Client: The target is hydroxyacylglutathione hydrolase from Lachnospiraceae.

Target sequence: MKVNYKQIPVMGTNCYLVWDEFTKNAVCIDPGFAGRKIAIDIQKFGLKLKSIFITHSHADHVSGIDDMCAAIETVPVIYMSKLEMMYEDFPFKKQWGHSCHKRYWEEYSMVVIDSMQFKVIPTPGHLPGSVCIITNKYLISGDLLTNDSIGRTDFIGGNVNDMFFSLEKVLKLSDSLIVLPGHGAVTTMEKIKNCNPYVKRIFRKI

Starting minibinder: MMSEELEEVEEELAVIYRRMHAALQKVRKMVKIVKGKNPKVYKELKKLKDYVNDIYNEVVDDIQDIVDAINE

The two are predicted to dock like this:
């Protein structure tokens, strides 16, 4: 069983392609600003896009969905938190992925594609509908956690207490997880626990 | 196909996006502060919010087109 990933950084925000090497069935996570570029990479790797996963709905994580789908001539299912659709302070939410069928993590907290099992962890704090996704040895952390920082909580929908509870939950996960953050370099849970200055302050008391 | 010039443009577009997003968040916060407390100020701030929101959406759309052109 071999699960591959590709990090596609655009304007400092990371999109991820995750796929089964044998079947080439793939998920795209957080297709941000360069939807046509992401489509080129999907085609270059011979991938069959099955689903789109959204960690949270800030524009730099969702704006490329429609252009990407148009370029590969497919209509995948989008998985996201229902809270991201009901958060009225983001009026552009209905402008993205409107042609795609949406399913909500509240009803579908596990998605299986071939040998890939995607487990969703609700991690509010950055946004109410923010999630992390675990598959294989990877933790897709969105904007909860990066190598050297944690997500902002000062935007509309942010909550610092929720962030701390979400961080406590995620930091109990295995040290060996490879972390695929929404921003910055790929890292490990071990490196975050030992070297992230925000985590070191918080985790020391937990 | 990324020249040094195009990499710099993409980096500056990221700055523009982050600043526009923060500006929209600030005006949304101001509207929430006065809602139910000062109707005259609320009415005027809501007009500003609607303008900033419209500009933000246009900027996001334009950025997508520019970034796609850079990365083609």
């Amino acid at each position: 069983m071999k699960v591959n990933y590709k990090q596609i950084p655009v304007m400092g925000t990371n999109c991820y392609l995750v796929w089964d090497e044998f079947t080439k069935n793939a998920v795209c996570i957080d297709p941000g600003f360069a939807g046509r570029k992401i489509a080129i990479d999907i085609q270059k790797f011979g991938l069959k896009l099955k689903s789109i996963f959204i960690t949270h709905s800030h524009a730099d994580h969702v704006s490329g969905i429609d252009d990407m789908c148009a370029a590969i001539e497919t209509v995948p299912v989008i998985y996201m938190s229902k809270l991201e659709m009901m958060y009225e302070d983001f009026p552009f939410k209905k402008q993205w992925g409107h042609s795609c069928h949406k399913r909500y993590w509240e009803e579908y907290s596990m998605v299986v594609i071939d040998s890939m099992q995607f487990k969703v962890i609700p991690t509010p704090g950055h946004l109410p509908g923010s999630v992390c996704i675990i598959t294989n040895k990877y933790l897709i952390s969105g904007d909860l956690l990066t190598n050297d920082s944690i997500g902002r909580t000062d935007f509309i929908g942010g909550n610092v207490n929720d962030m701390f509870f979400s961080l406590e939950k995620v930091l109990k996960l295995s040290d060996s997880l490879i972390v695929l953050p929404g921003h910055g370099a790929v890292t490990t849970m071990e490196k975050i626990k030992n070297c992230n200055p925000y985590v070191k302050r918080i985790f020391r008391k937990i | 196909m990324m020249s040094e010039e195009l990499e710099e443009v993409e980096e500056e577009l990221a700055v523009i996006y982050r600043r526009m997003h923060a500006a929209l968040q600030k005006v949304r916060k101001m509207v929430k502060i006065v809602k139910g407390k000062n109707p005259k100020v609320y009415k005027e701030l809501k007009k500003l919010k609607d303008y900033v929101n419209d500009i933000y959406n246009e900027v996001v759309d334009d950025i997508q087109d520019i970034v796609d052109a850079i990365n083609e």

Consultant: All structures and binding outcomes here are computed predictions, not experimental measurements.

Client: What do the binder swaps A14M and Y17P do?

Consultant: Ala14 rests against target Met11, while Tyr17 contacts target Phe33 and Ala59 and hydrogen-bonds to Asp60. This variant is expected to be a far weaker binder, with no reliable pose. Proline probably disrupts the first helix besides removing the ring.

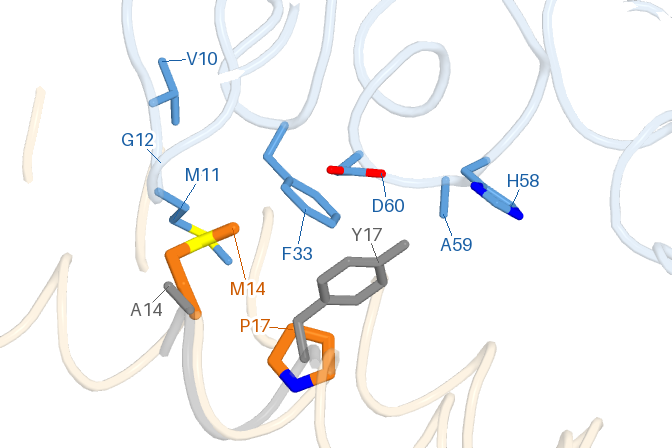
Y17P and A14M overlaid on the parent pose near target Met11, Phe33 and Asp60, with old side chains gray, new ones orange and target residues blue. In every panel, a dashed line is a polar contact in that particular model; the text goes by what most predictions agree on, which may be fewer bonds.

Client: What about A14W, Y17N, Q25Y and I63V?

Consultant: Besides Ala14 and Tyr17, this replaces Gln25, which meets target Phe155 and Ile156, and Ile63, which meets target Met11 and Phe33. A far weaker binder is expected. Its placement is uncertain, and no single swap can be blamed.

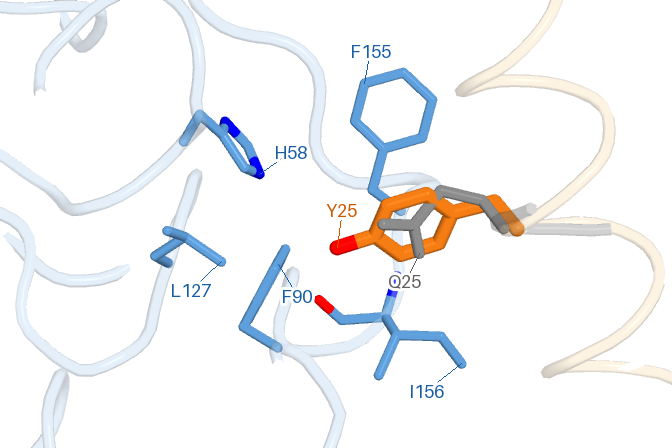
Q25Y overlaid on the parent pose near target Phe155 and Ile156.

Client: And Y17K with Q64H?

Consultant: Tyr17 and Gln64 both touch target Phe33, and Gln64 hydrogen-bonds to the target's Gly64 backbone. The result is expected to be a much weaker binder, without a dependable pose. Lysine probably cannot replace tyrosine's flat packing surface.

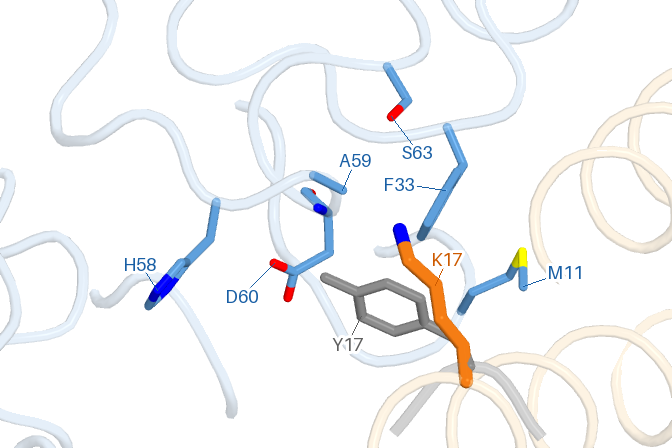
Y17K beside target Phe33, Ala59 and Asp60.

Client: How do Y17D and D65R fare?

Consultant: Tyr17 bonds to target Asp60, and Asp65 sits near the like-charged target Asp67. Expect a far weaker binder, with no clear placement. Putting an acid beside target Asp60 may outweigh any relief from Arg65.

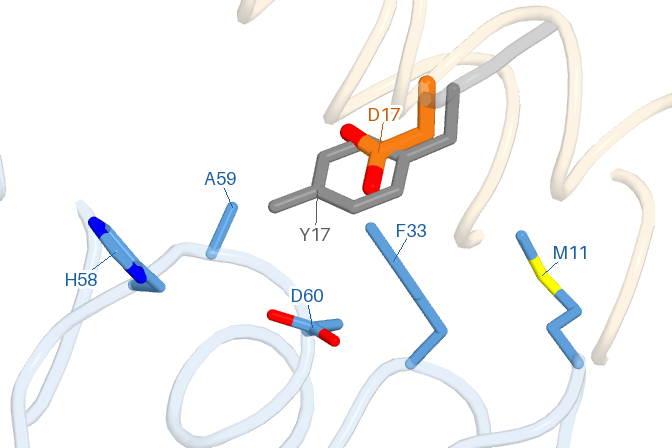
Y17D beside target Phe33 and Asp60.

Client: What happens with A14G, N57D, Q64N and D68N?

Consultant: Ala14 touches target Met11, Asn57 grazes target Phe92, and Gln64 contacts target Phe33 and Ser63. Asp68 forms a salt bridge with target Arg36 but lies near target Asp67. This variant is expected to be a stronger binder and becomes the parent sequence.

Asn68 hydrogen-bonds to target Asp67 and keeps a bond to the Arg36 backbone, while Asn64 bonds to the target's Ser63 backbone. Gly14 and Asp57 make little contact. The new hydrogen bonds may help, though the swaps' effects cannot be separated.

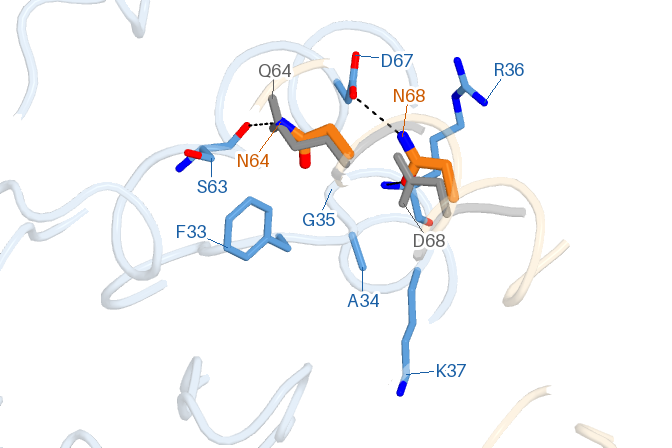
D68N and Q64N near target Arg36, Ser63 and Asp67.

Client: What about H21L, K49W, Y56I and D57Q?

Consultant: His21 lies against target His58 and Phe155. Lys49 has no lasting contact, and Tyr56 and Asp57 skim target Phe92. A much weaker binder is expected, with no trustworthy pose. Losing the ring at 21 is a plausible cause.

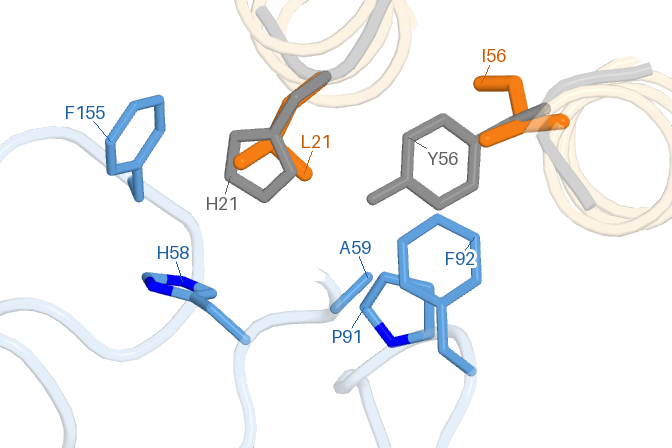
H21L and Y56I near target His58, Phe92 and Phe155.

Client: And R28K, D57E, I63T and E72D?

Consultant: Arg28 touches target Ile156, Asp57 is peripheral, Ile63 meets target Met11 and Phe33, and Glu72 pairs with target Arg36. This is expected to be a comparable binder, so the parent sequence stays. The replacements keep those main contacts, which likely explains it.

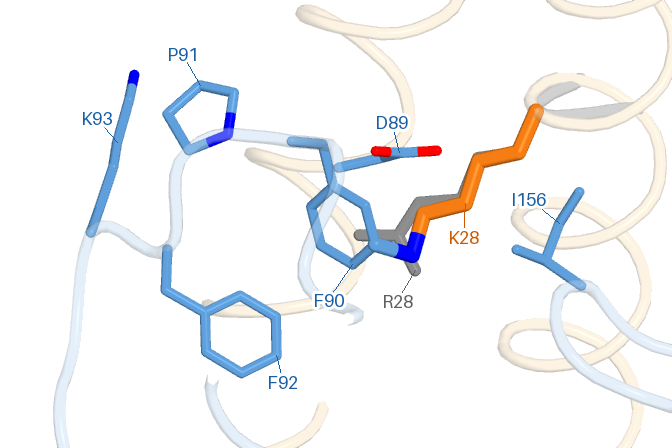
R28K near target Asp89 and Ile156.

Client: What do K29V and N68E change?

Consultant: Lys29 hydrogen-bonds to the target's Asp154 backbone, and Asn68 to target Arg36 and Asp67. The expectation is a similarly strong binder, and neither swap is kept. Val29 touches target Ile156. Glu68 bonds to the target backbone from Gly35 to Lys37, perhaps offsetting repulsion from Asp67.

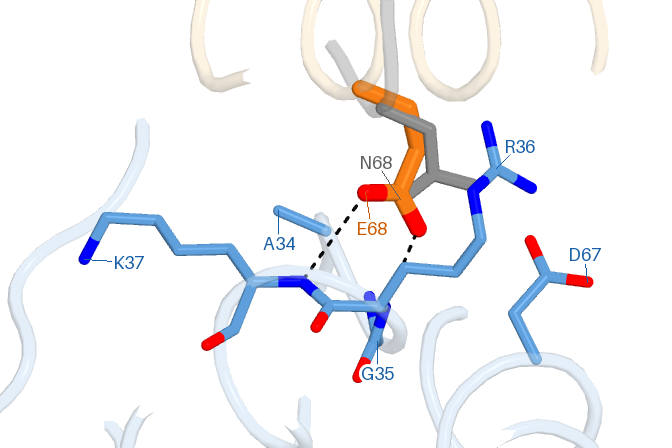
N68E near target Gly35, Arg36, Lys37 and Asp67.

Client: How about E10Q with N68T?

Consultant: Glu10 only brushes the target around Met11, while Asn68 holds target Arg36 and Asp67. This pair is expected to give a weaker binder. Gln10 settles against target Met11 and Thr68 still touches target Arg36, but the hydrogen bonds at 68 disappear, probably because threonine cannot reach.

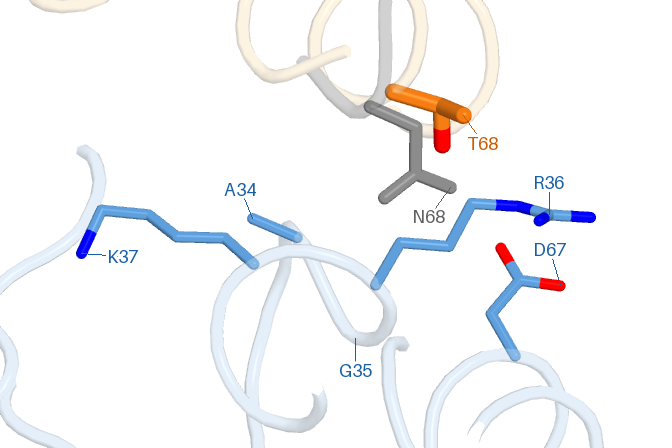
N68T near target Arg36 and Asp67.

Client: And E10W with R28F?

Consultant: Glu10 has only glancing contacts, and Arg28 leans on target Ile156. A weaker binder is expected. Trp10 covers target Val10 and Met11, and Phe28 adds target Pro91, but binder Asn68 loses its bond to the target's Arg36 backbone. That loss may outweigh the added packing.

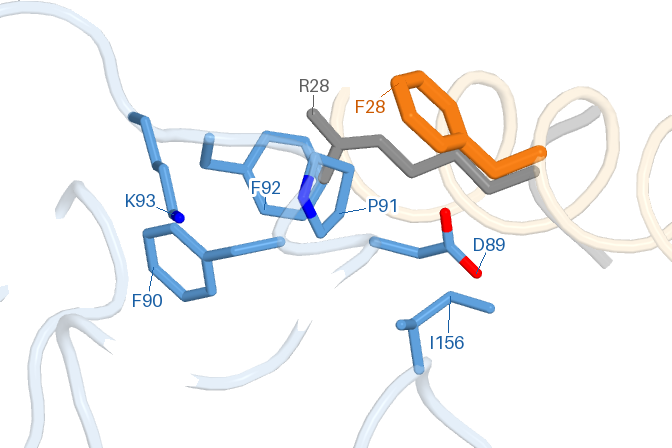
R28F near target Pro91 and Ile156.

Client: What about V67L and N71Y?

Consultant: Val67 contacts target Met11 and Ala34, and Asn71 contacts target Lys37. Expected to be a stronger binder, this variant becomes the parent sequence. Leu67 additionally reaches target Val10 and Phe33, while Tyr71 lies across target Ala34 and Lys37. The larger side chains probably bury this mostly nonpolar patch better. Binder Glu10 also regains a hydrogen bond to the target's Met11 backbone.

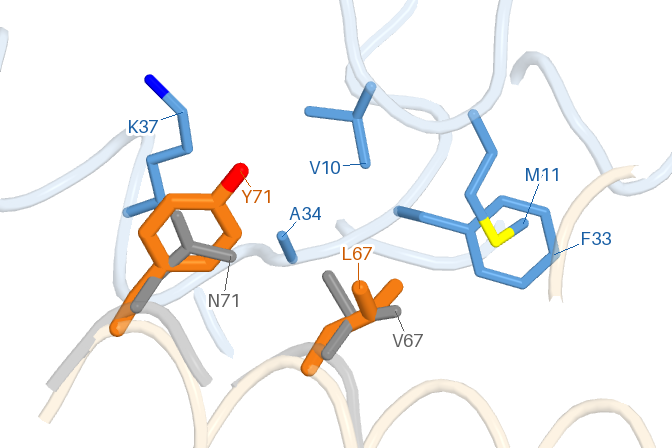
V67L and N71Y near target Val10, Met11, Phe33, Ala34 and Lys37.

Client: What follows from Y17A and Y56D?

Consultant: Both tyrosines touch target Ala59, and Tyr17 also engages target Phe33 and Asp60. The variant is expected to be a far weaker binder. Ala17 merely grazes target Met11 and Asp56 has no stable contact, suggesting that the missing rings leave a gap.

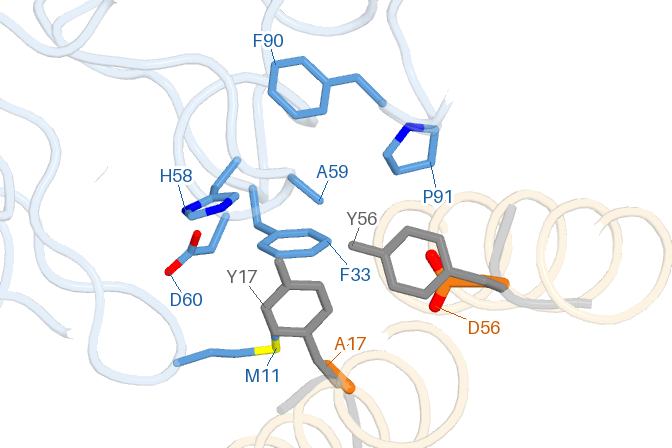
Y17A and Y56D near target Phe33, Ala59 and Asp60.

Client: And H21I with D57V?

Consultant: His21 meets target His58 and Phe155, while Asp57 skims target Pro91. Here a weaker binder is expected. Val57 gains target Phe92, but Ile21 loses target His58, and binder Gln25 loses its bond to the target's Ile156 backbone. A branched side chain seems to suit position 21 less than a ring.

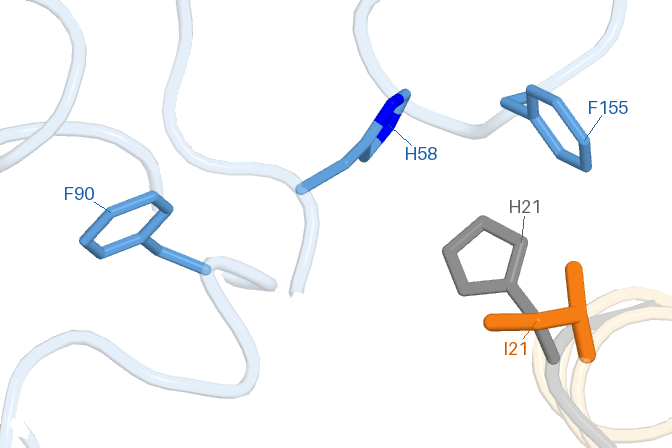
H21I near target His58 and Phe155.

Client: How do R28S and Y56P fare?

Consultant: In this parent sequence, Arg28 spans target Asp89, Phe90 and Ile156, and Tyr56 touches target Ala59. The swaps are expected to make a weaker binder. Ser28 retains only target Ile156. Pro56 makes no lasting contact and may distort the second helix.

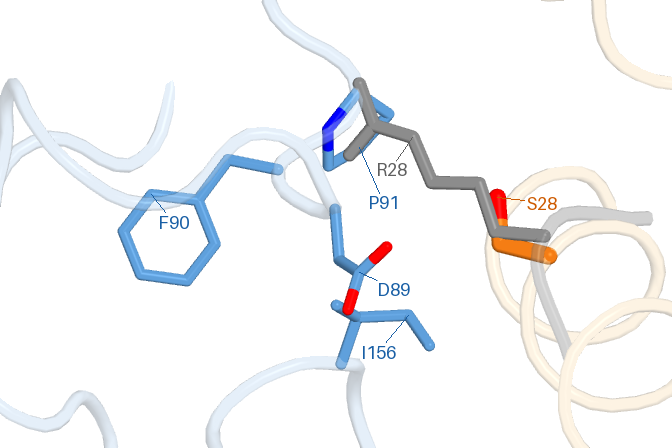
R28S near target Asp89, Phe90 and Ile156.

Client: What about H21W and R28F?

Consultant: His21 contacts target His58 and Phe155, and Arg28's contacts include a hydrogen bond to the target's Asp89 backbone. This variant is expected to be a stronger binder and is the new parent sequence.

Both rings keep the earlier packing partners and add target Pro91. Binder Lys35 and Asp61 gain salt bridges to target Asp89 and Lys93, respectively, although positions 17 and 28 lose hydrogen bonding. Broader aromatic packing likely compensates. Since R28F also appears in a variant predicted to be weaker, its value may depend on its neighbors.

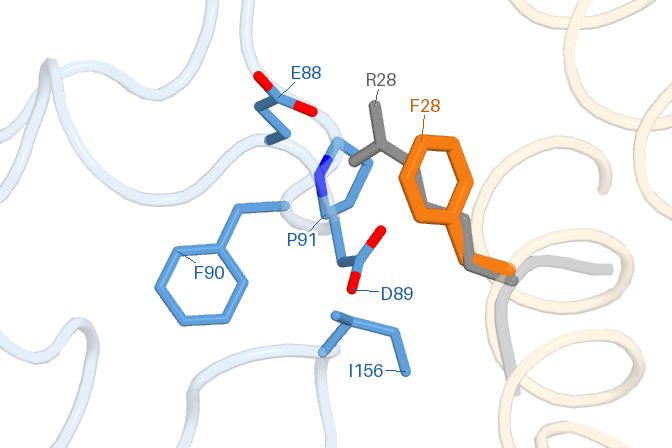
R28F near target Asp89, Phe90, Pro91 and Ile156.

Client: And Y56P with I63M?

Consultant: Tyr56 rests on target Ala59, and Ile63 on target Met11. The expected result is a weaker binder. Pro56 touches target Pro91, Met63 hardly reaches target Met11, and both new salt bridges vanish. Proline may again disturb the helix.

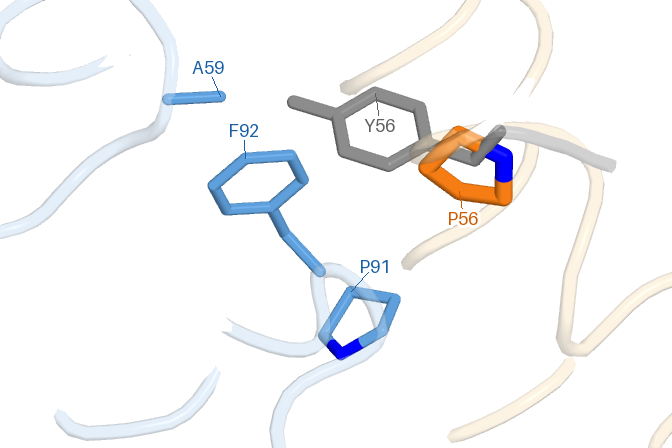
Y56P near target Ala59 and Pro91.

Client: Which design comes out best overall?

Consultant: The one carrying A14G, H21W, R28F, N57D, Q64N, V67L, D68N and N71Y. It is expected to be a far stronger binder than the start, and its interface is confidently predicted.

Final sequence: MMSEELEEVEEELGVIYRRMWAALQKVFKMVKIVKGKNPKVYKELKKLKDYVNDIYDEVVDDINDILNAIYE

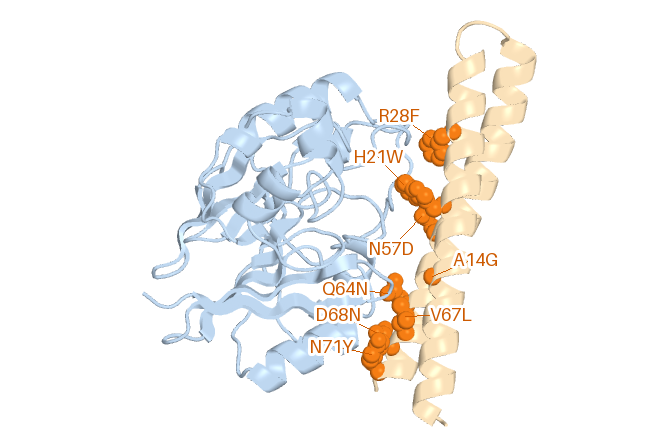
The final complex, with the target pale blue, the binder pale orange and side chains that differ from the start as orange spheres.

Client: What does this target want from a binder?

Consultant: The predictions favor aromatic rings along the first helix: Tyr17 against target Met11, Phe33 and Asp60, Trp21 against target His58, Pro91 and Phe155, and, alongside it, Phe28 against target Phe90, Pro91 and Ile156. On the second helix, they favor Leu67 in the target's nonpolar patch around Met11, Tyr71 over target Lys37, and hydrogen-bonding side chains at 64 and 68 that reach target Ser63 and the Arg36 backbone.

They disfavor replacing Tyr17, aliphatic residues at 21, threonine at 68 and proline within either helix. Because every variant combines swaps, these single-position preferences remain inferences.